# Nanobody substitutions against a Nonomuraea single-strand DNA-binding protein

The target is single-strand DNA-binding protein from Nonomuraea, possibly one domain of it.

Target sequence: MDHNDVQLTGKLSGAPEHREMPSGDTQTAWRLVVRRPQPRPRAVVDTIRCVTYDPDVTAFVEGLASGDRMEVSGAIRCRIYGPPHAKVWRYVVEVASATRAPVPAAEAVVTC

Starting nanobody, numbered sequentially along the chain: EVQLVESGGGLVQAGGSLRLSCVASGITISDSAMAWYRQPPGNERDWVATIVDEEIIYADSVKGRFTVSRDNAKNTLYLQMNSLEPEDTATYYCWDYFNKIWGQGTLVTVSS

Structure prediction before any mutation:
């Protein structure tokens, strides 16, 4: 029994983009910026590509502004391009559900 | 509807240069994963290069002589071919990995 379950919390970076797939489905794509829990002063972030085909998730993400925080649940998907001997690998999180996430305690002290 | 139209092929002497174009419609070429392939007369279609985002990878046989670029304003993918050899004679195709479509091809003939 294979398992693939991803949960992330982070900030929306930029605006979501929409694309019609060959299947006729609409793909919504966005970038989620996830801060690593490092105590160092230098911020280390991961920018994770997210996609969805669920209209409810799309509507939710469209309601956000860049910098708004969200929590997503889904699965990691691999896309491979090129011939077997010269592959280019890309990974995305296919989001099945999303909700607004709270501002982290450290940032909540700031009124802006 | 996605369409790819190659142009710029022709007859050129060995050592010469040629620039191929692939004009896309129905997609934004910078959002897709694209490739150049070629089919020598009587042979199978061979991979030439892949471009995904800012990453470009080339077949060993063309590395250093061929350059892929994009013009996002014209929604066009280019293949600049320098130091052409008779072995480069082929019909050249652009390929869209996302939509899984080929263009119609443009013939390049390199004479000795």

All structures and binding effects described here are computed predictions, not measurements.

## 1. D53->W, N99->F

With D53->W in CDR2 and N99->F in CDR3, the nanobody is more likely to bind, by the model. D53 forms salt bridges with target R49 and R90, whereas W53 lies against both arginines and reaches target V92. F99 extends the old contact with target P22 to E20 and M21. Binder D31 takes over the salt bridge to R49, and binder S30 gains a hydrogen bond to target E17, although binder V52 loses its backbone bond to R90. The broader coverage by rings probably helps, but the two contributions cannot be separated. This mutant becomes the template.

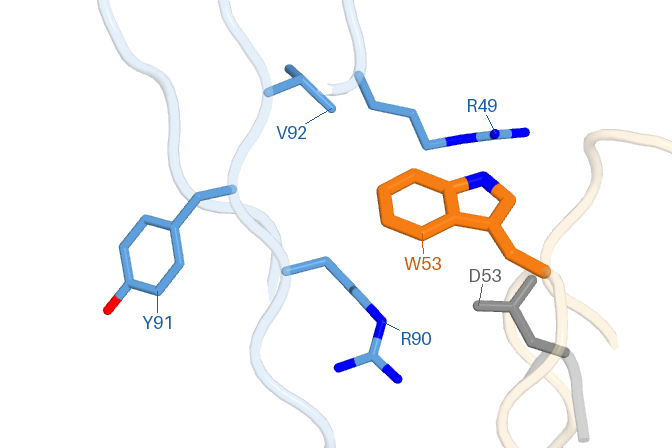
D53->W beside target R49, R90 and V92, with the old side chain gray, the new one orange and target residues blue. Here and below, any dashes link polar atoms that lie close in one sampled model; some don't hold up in repeat predictions, and the text doesn't count them.

## 2. S32->L, V52->F, F99->M

The mutant carrying S32->L, V52->F and F99->M is far inferior by the score, and the model cannot place it reliably. In the template, S32 of CDR1 only grazes target R19, V52 sits against target Y81 and R90, and F99 covers target E20 to P22. A ring at 52 may be too bulky, but no new contacts are available to check. The template stays.

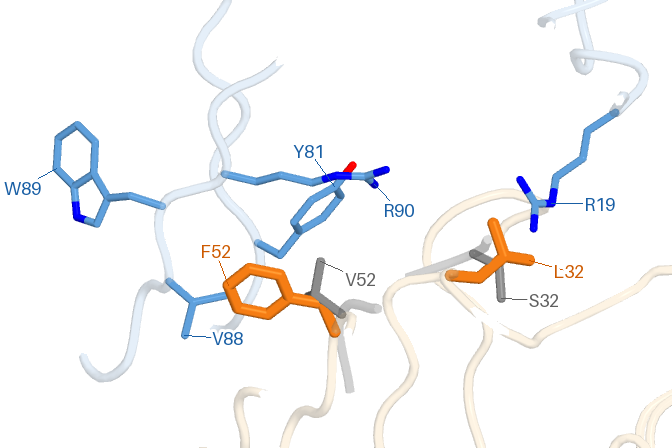
V52->F and S32->L near target R19, Y81, V88 and R90.

## 3. Y97->R, F98->W

Y97->R and F98->W, both in CDR3, make binding much less likely, by the model, and leave the pose uncertain. Y97 rests on target Y81 and G82 and hydrogen-bonds to the G82 backbone, while F98 contacts target R19, M21, R79 and Y81. Arginine would bring positive charge near target R79, and tryptophan needs more room, so either could contribute.

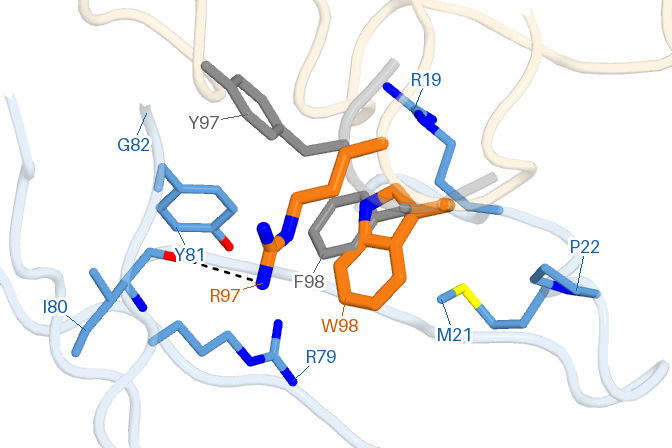
F98->W and Y97->R near target R19, M21, R79, Y81 and G82.

## 4. F98->V

F98->V alone is superior by the score. Valine gives up phenylalanine's contacts with target R19, M21, R79 and Y81 and settles against target P22. Binder I57 gains target A86, while the hydrogen bonds from binder S30 and Y97 disappear. The contacts do not readily explain the gain, though a smaller side chain may let CDR3 sit more comfortably. V98 joins the template.

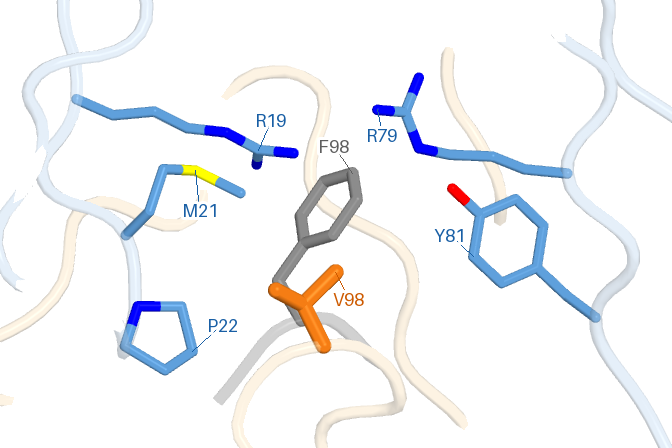
F98->V among target R19, M21, P22, R79 and Y81.

## 5. F99->Y

With F99->Y, the score is essentially unchanged. Tyrosine keeps the ring contact with target M21 and P22 and adds a hydrogen bond to the backbone of target E20. That bond may only repay the cost of taking a polar group out of water. The template keeps F99.

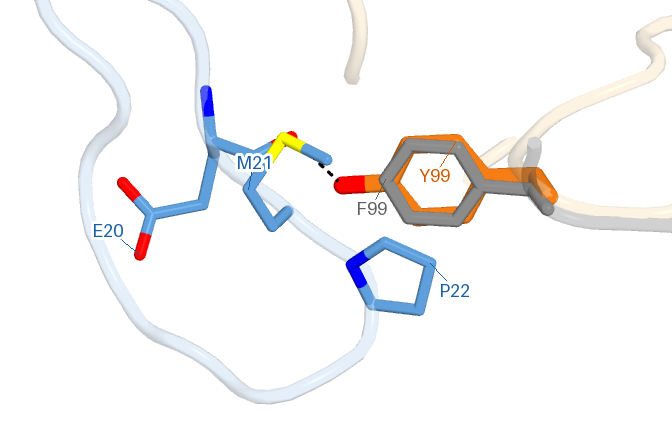
F99->Y beside target E20, M21 and P22.

## 6. V52->A, W53->D, E55->L

Three CDR2 substitutions, V52->A, W53->D and E55->L, leave the nanobody less likely to bind, by the model. Where V52 meets target Y81, V88 and R90, alanine only brushes V88. D53 restores the salt bridges to target R49 and R90 but loses V92, and L55 exchanges a salt bridge to R90 for contact with V88. New hydrogen bonds from binder S30 and D31 apparently cannot offset the lost nonpolar surface. None of the three is kept.

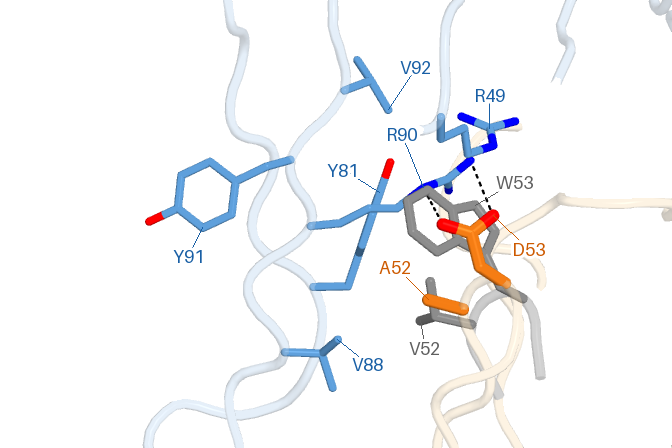
W53->D and V52->A near target R49, Y81, V88, R90 and V92.

## 7. S32->N, Y97->L, F99->I

The combination of S32->N, Y97->L and F99->I is greatly inferior by the score, with no dependable binding arrangement. S32 has little contact to lose, but the other two substitutions remove the rings facing target Y81 and G82, and M21 and P22. Branched aliphatic side chains may be poor replacements for those flat surfaces.

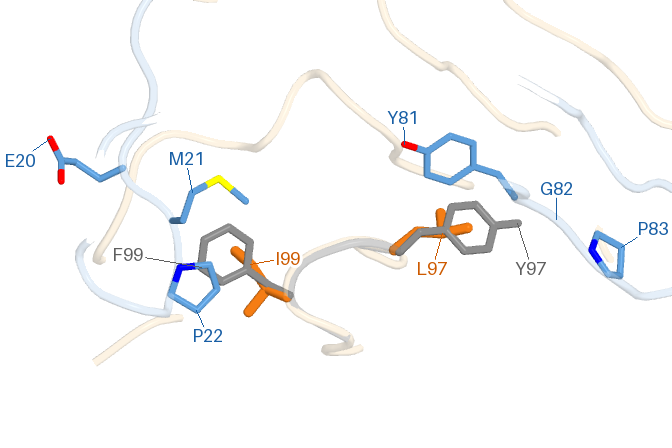
F99->I and Y97->L near target M21, P22, Y81 and G82.

## 8. V52->I, E55->L, I57->V

By the model, V52->I, E55->L and I57->V together make binding more likely. I52 holds the same target Y81, V88 and R90 with one more carbon. L55 still leans on R90, and the salt bridge passes to its binder neighbor E54. V57 loses target A86 and hardly reaches V88. Binder S30 regains its bond to target E17, and binder Y97 forms a backbone hydrogen bond to target R79. A snugger fit around R90 with the charge pairing preserved is a plausible cause, though no substitution is tested alone. All three enter the template.

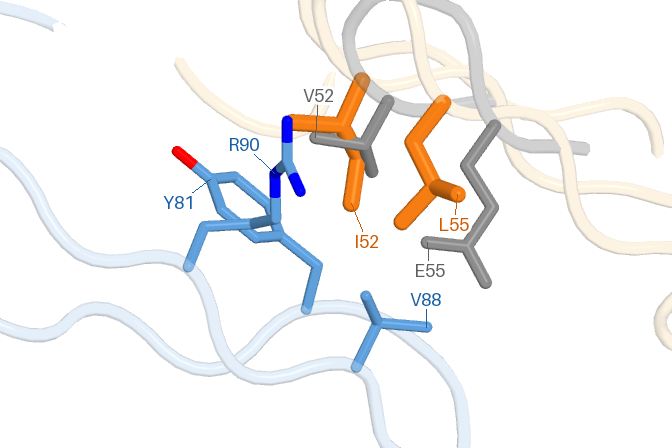
V52->I and E55->L against target Y81, V88 and R90.

## 9. D31->T, W53->D, F99->T

D31->T, W53->D and F99->T give a mutant far inferior by the score. T31 in CDR1 removes an awkward like-charge approach to target E17, but also the salt bridge to target R49. D53 pairs with R49 but gives up tryptophan's coverage of R90 and V92. T99 and binder V98 both leave target P22 for R19, and binder E54 loses its salt bridge. Shrinking both rings seems to unsettle the whole interface.

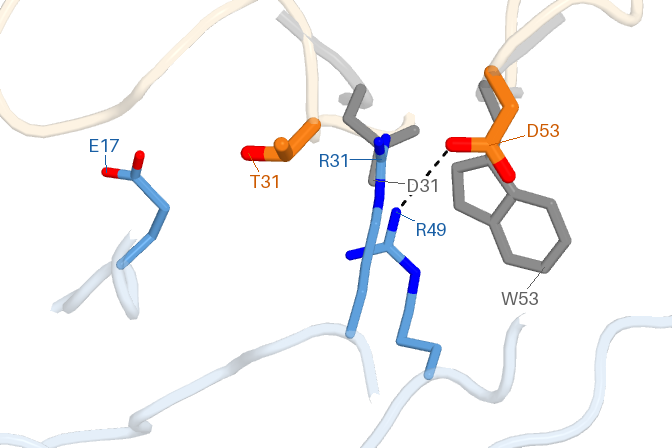
W53->D and D31->T near target E17, R31 and R49, with the old binder laid onto the new pose.

## 10. A33->R, Y97->W, F99->N

After A33->R, Y97->W and F99->N, binding is far less likely, by the model, and no trustworthy pose emerges. A33 in CDR1 and Y97 both touch target Y81, so enlarging them may crowd that ring. N99 also removes the aromatic contact with target M21 and P22.

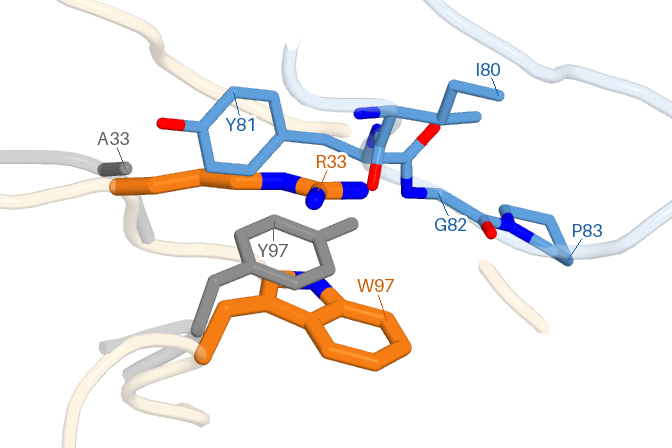
Y97->W and A33->R near target Y81, G82 and P83, with the mutant laid onto the earlier design's pose.

## 11. I52->M

The single substitution I52->M is inferior by the score. Methionine touches the same target Y81, V88 and R90, but its surroundings shift. Binder E54 moves its salt bridge from R90 to target R49, binder L55 loses R90, and binder Y97 loses its bond to target R79. Binder D31 gains backbone bonds to target R19 and R90, evidently without compensating. The compact, beta-branched isoleucine probably supports this arrangement better than a flexible chain, and it stays.

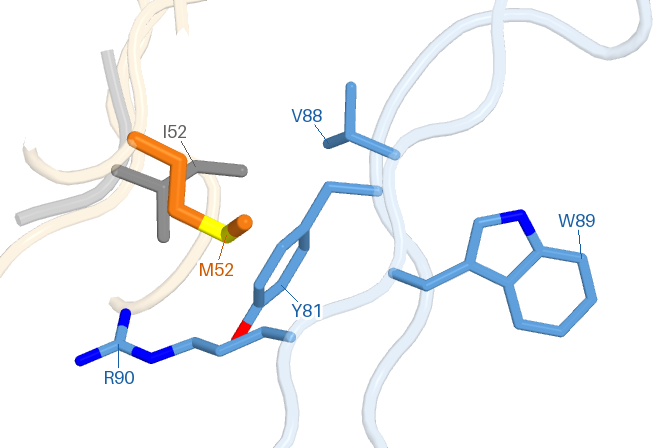
I52->M beside target Y81, V88 and R90.

## 12. I52->F, Y97->H

Pairing I52->F with Y97->H makes the nanobody much less likely to bind, by the model, which finds no convincing placement. Both original residues contact target Y81. A bulkier ring at 52 and a smaller, more polar one at 97 may disturb that shared contact.

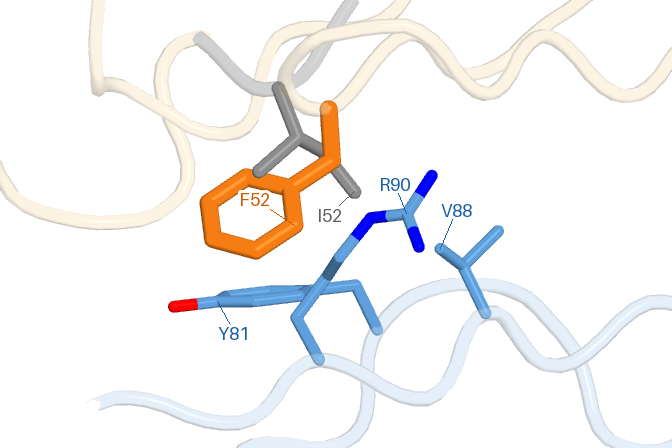
I52->F near target Y81, V88 and R90.

## 13. S30->I, S32->D, F99->L

By the score, the mutant with S30->I, S32->D and F99->L is markedly inferior. I30 loses serine's hydrogen bond to target E17 and bonds through its backbone to target R19, with which D32 forms a salt bridge. L99 only skims target E20 and P22. Binder V98 slips from P22 to M21, binder D31 yields target R49 to binder E54, and the backbone bond of binder Y97 breaks. The new attraction to R19 appears too little to cover these losses.

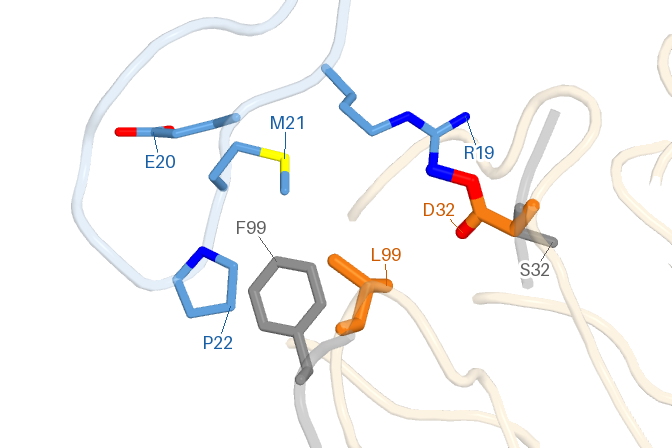
F99->L and S32->D near target R19, E20, M21 and P22.

## 14. S30->N, Y97->K, V98->M

With S30->N, Y97->K and V98->M, the model rates binding far less likely and cannot settle on a pose. The original residues contact target E17, Y81 and G82, and P22, respectively. Lysine replaces a ring with positive charge near target R79, a plausible liability, although the other substitutions may share the cost.

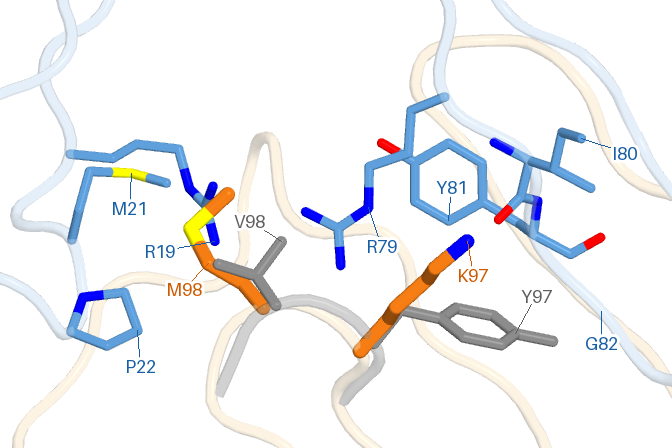
V98->M and Y97->K near target P22, R79, Y81 and G82, with the mutant laid onto the earlier design's pose.

## 15. I52->L, W53->G, F99->M

I52->L, W53->G and F99->M prove far inferior by the score. L52 retains isoleucine's partners, but G53 loses target R49 and V92 and scarcely meets R90. M99 touches target R19, E20 and P22, leaving M21. Binder D31 gains a salt bridge to R90, while binder E54 and L55 let go of it and binder Y97 loses target R79. Removing the tryptophan is the most conspicuous loss, though it is not isolated.

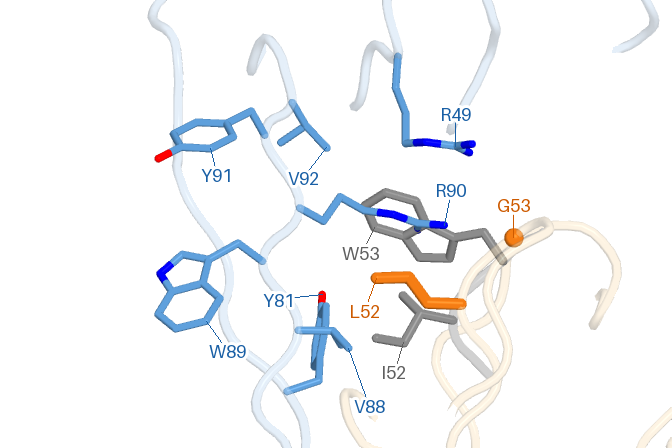
I52->L and W53->G near target R49, Y81, V88, R90 and V92.

## 16. T28->E, A33->Y, V98->E

The mutant with T28->E, A33->Y and V98->E is much less likely to bind, by the model. E28 in CDR1 loses threonine's faint touch on target R19. Y33 keeps target Y81, reaches R19 and hydrogen-bonds to R90. E98 trades target P22 for contact with R19, a salt bridge to R79 and a hydrogen bond to Y81. Meanwhile, binder E54 and L55 lose R90, and binder Y97 loses its backbone bond. The new interactions seem to displace better ones.

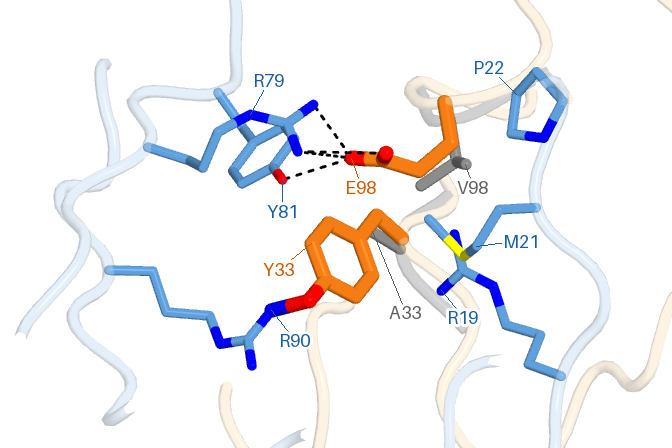
V98->E and A33->Y among target R19, P22, R79, Y81 and R90.

## 17. S30->H, I52->F

Combining S30->H and I52->F gives a result greatly inferior by the score. H30 touches target E17 without serine's hydrogen bond. F52 keeps only target R90, losing Y81 and V88, while binder W53 loses R90 and binder Y97 loses target R79. This suggests that the ring does not fit where isoleucine sits.

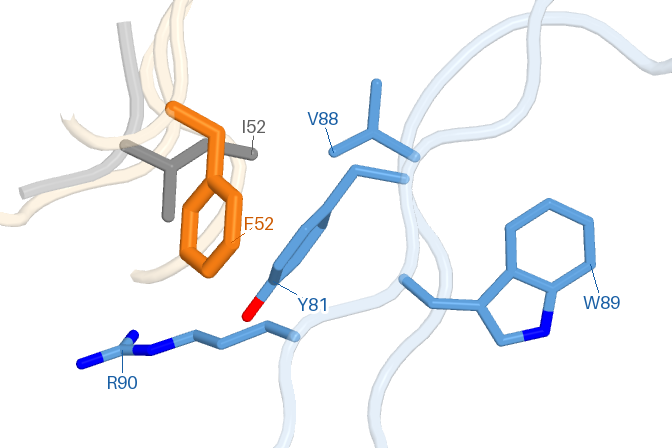
I52->F beside target Y81, V88 and R90.

## 18. I52->F, W53->D, F99->S

Binding is far less likely, by the model, with I52->F, W53->D and F99->S. F52 again reaches only target R90. D53 forms salt bridges with target R49 and R90 but leaves V92, and S99 is only marginally in contact with target R19 and P22. Binder S32 and V98 engage R19, while binder S30 loses target E17 and binder E54 and L55 lose R90. Charge pairing apparently cannot replace the lost close fit.

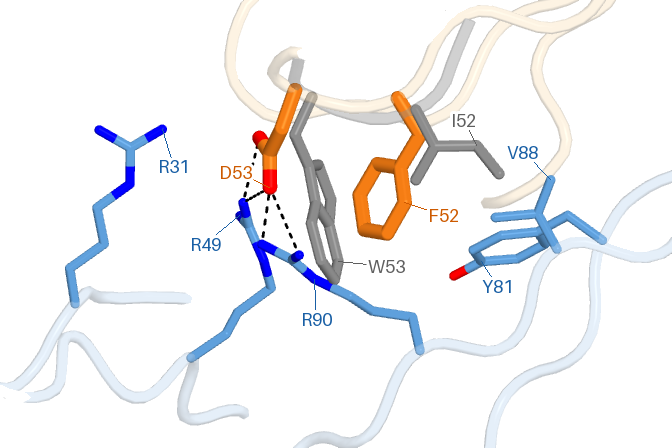
W53->D and I52->F near target R49, Y81, V88 and R90, with the old binder laid onto the new pose.

## 19. W53->D, Y97->Q, V98->F

The set W53->D, Y97->Q and V98->F is far inferior by the score and yields no reliable complex. It removes the rings lying against target R49, R90 and V92 and against Y81 and G82, and it reverses the favorable substitution at 98. Any of these may contribute, and the template stands.

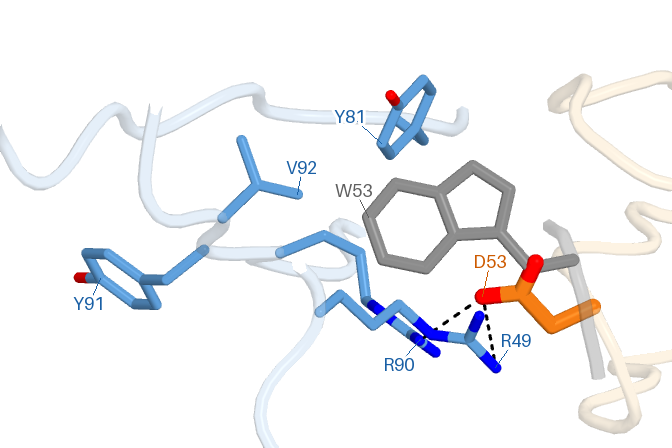
W53->D near target R49, R90 and V92.

## The final design

The best design is mutant 8, which carries V52->I, D53->W, E55->L, I57->V, F98->V and N99->F. It is far superior to the start by the score, and its predicted interface is confident.

Final sequence: EVQLVESGGGLVQAGGSLRLSCVASGITISDSAMAWYRQPPGNERDWVATIIWELIVYADSVKGRFTVSRDNAKNTLYLQMNSLEPEDTATYYCWDYVFKIWGQGTLVTVSS

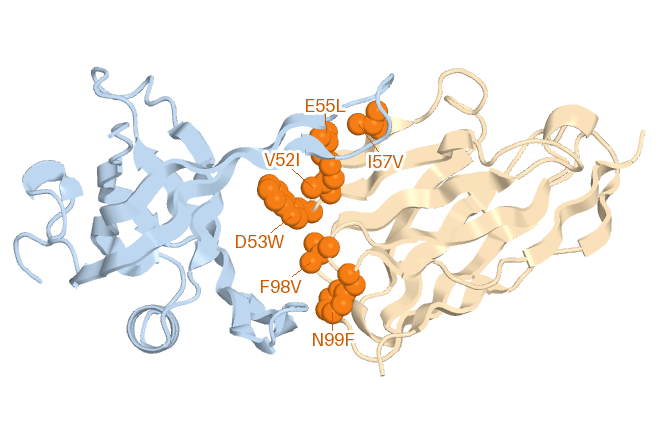
The whole final complex, with the target pale blue, the binder pale orange and side chains that differ from the start as orange spheres.

## What the predictions favor

Against the target strands bearing R49, Y81, V88, R90 and V92, the predictions favor a compact, branched isoleucine at binder position 52 and a broad tryptophan at 53, with L55 alongside. Neighboring acids, binder D31 and E54, supply the salt bridges to R49 and R90. Binder S30 hydrogen-bonds to target E17, a small A33 rests on target Y81, and framework W47, never varied, covers target P83 and A86.

In CDR3, the model prefers tyrosine at 97 against target Y81 and G82, valine at 98 against P22, and phenylalanine or tyrosine at 99 against M21 and P22. Every mutant replacing Y97 loses its reliable pose, although each carries other substitutions too.

The single substitutions argue against methionine at 52 and phenylalanine at 98. Less directly, the combined ones argue against a ring at 52, large residues at 33, and giving up the aromatics at 53, 97 or 99. Despite the target's many arginines, the predictions do not favor adding salt bridges at the expense of close nonpolar fit.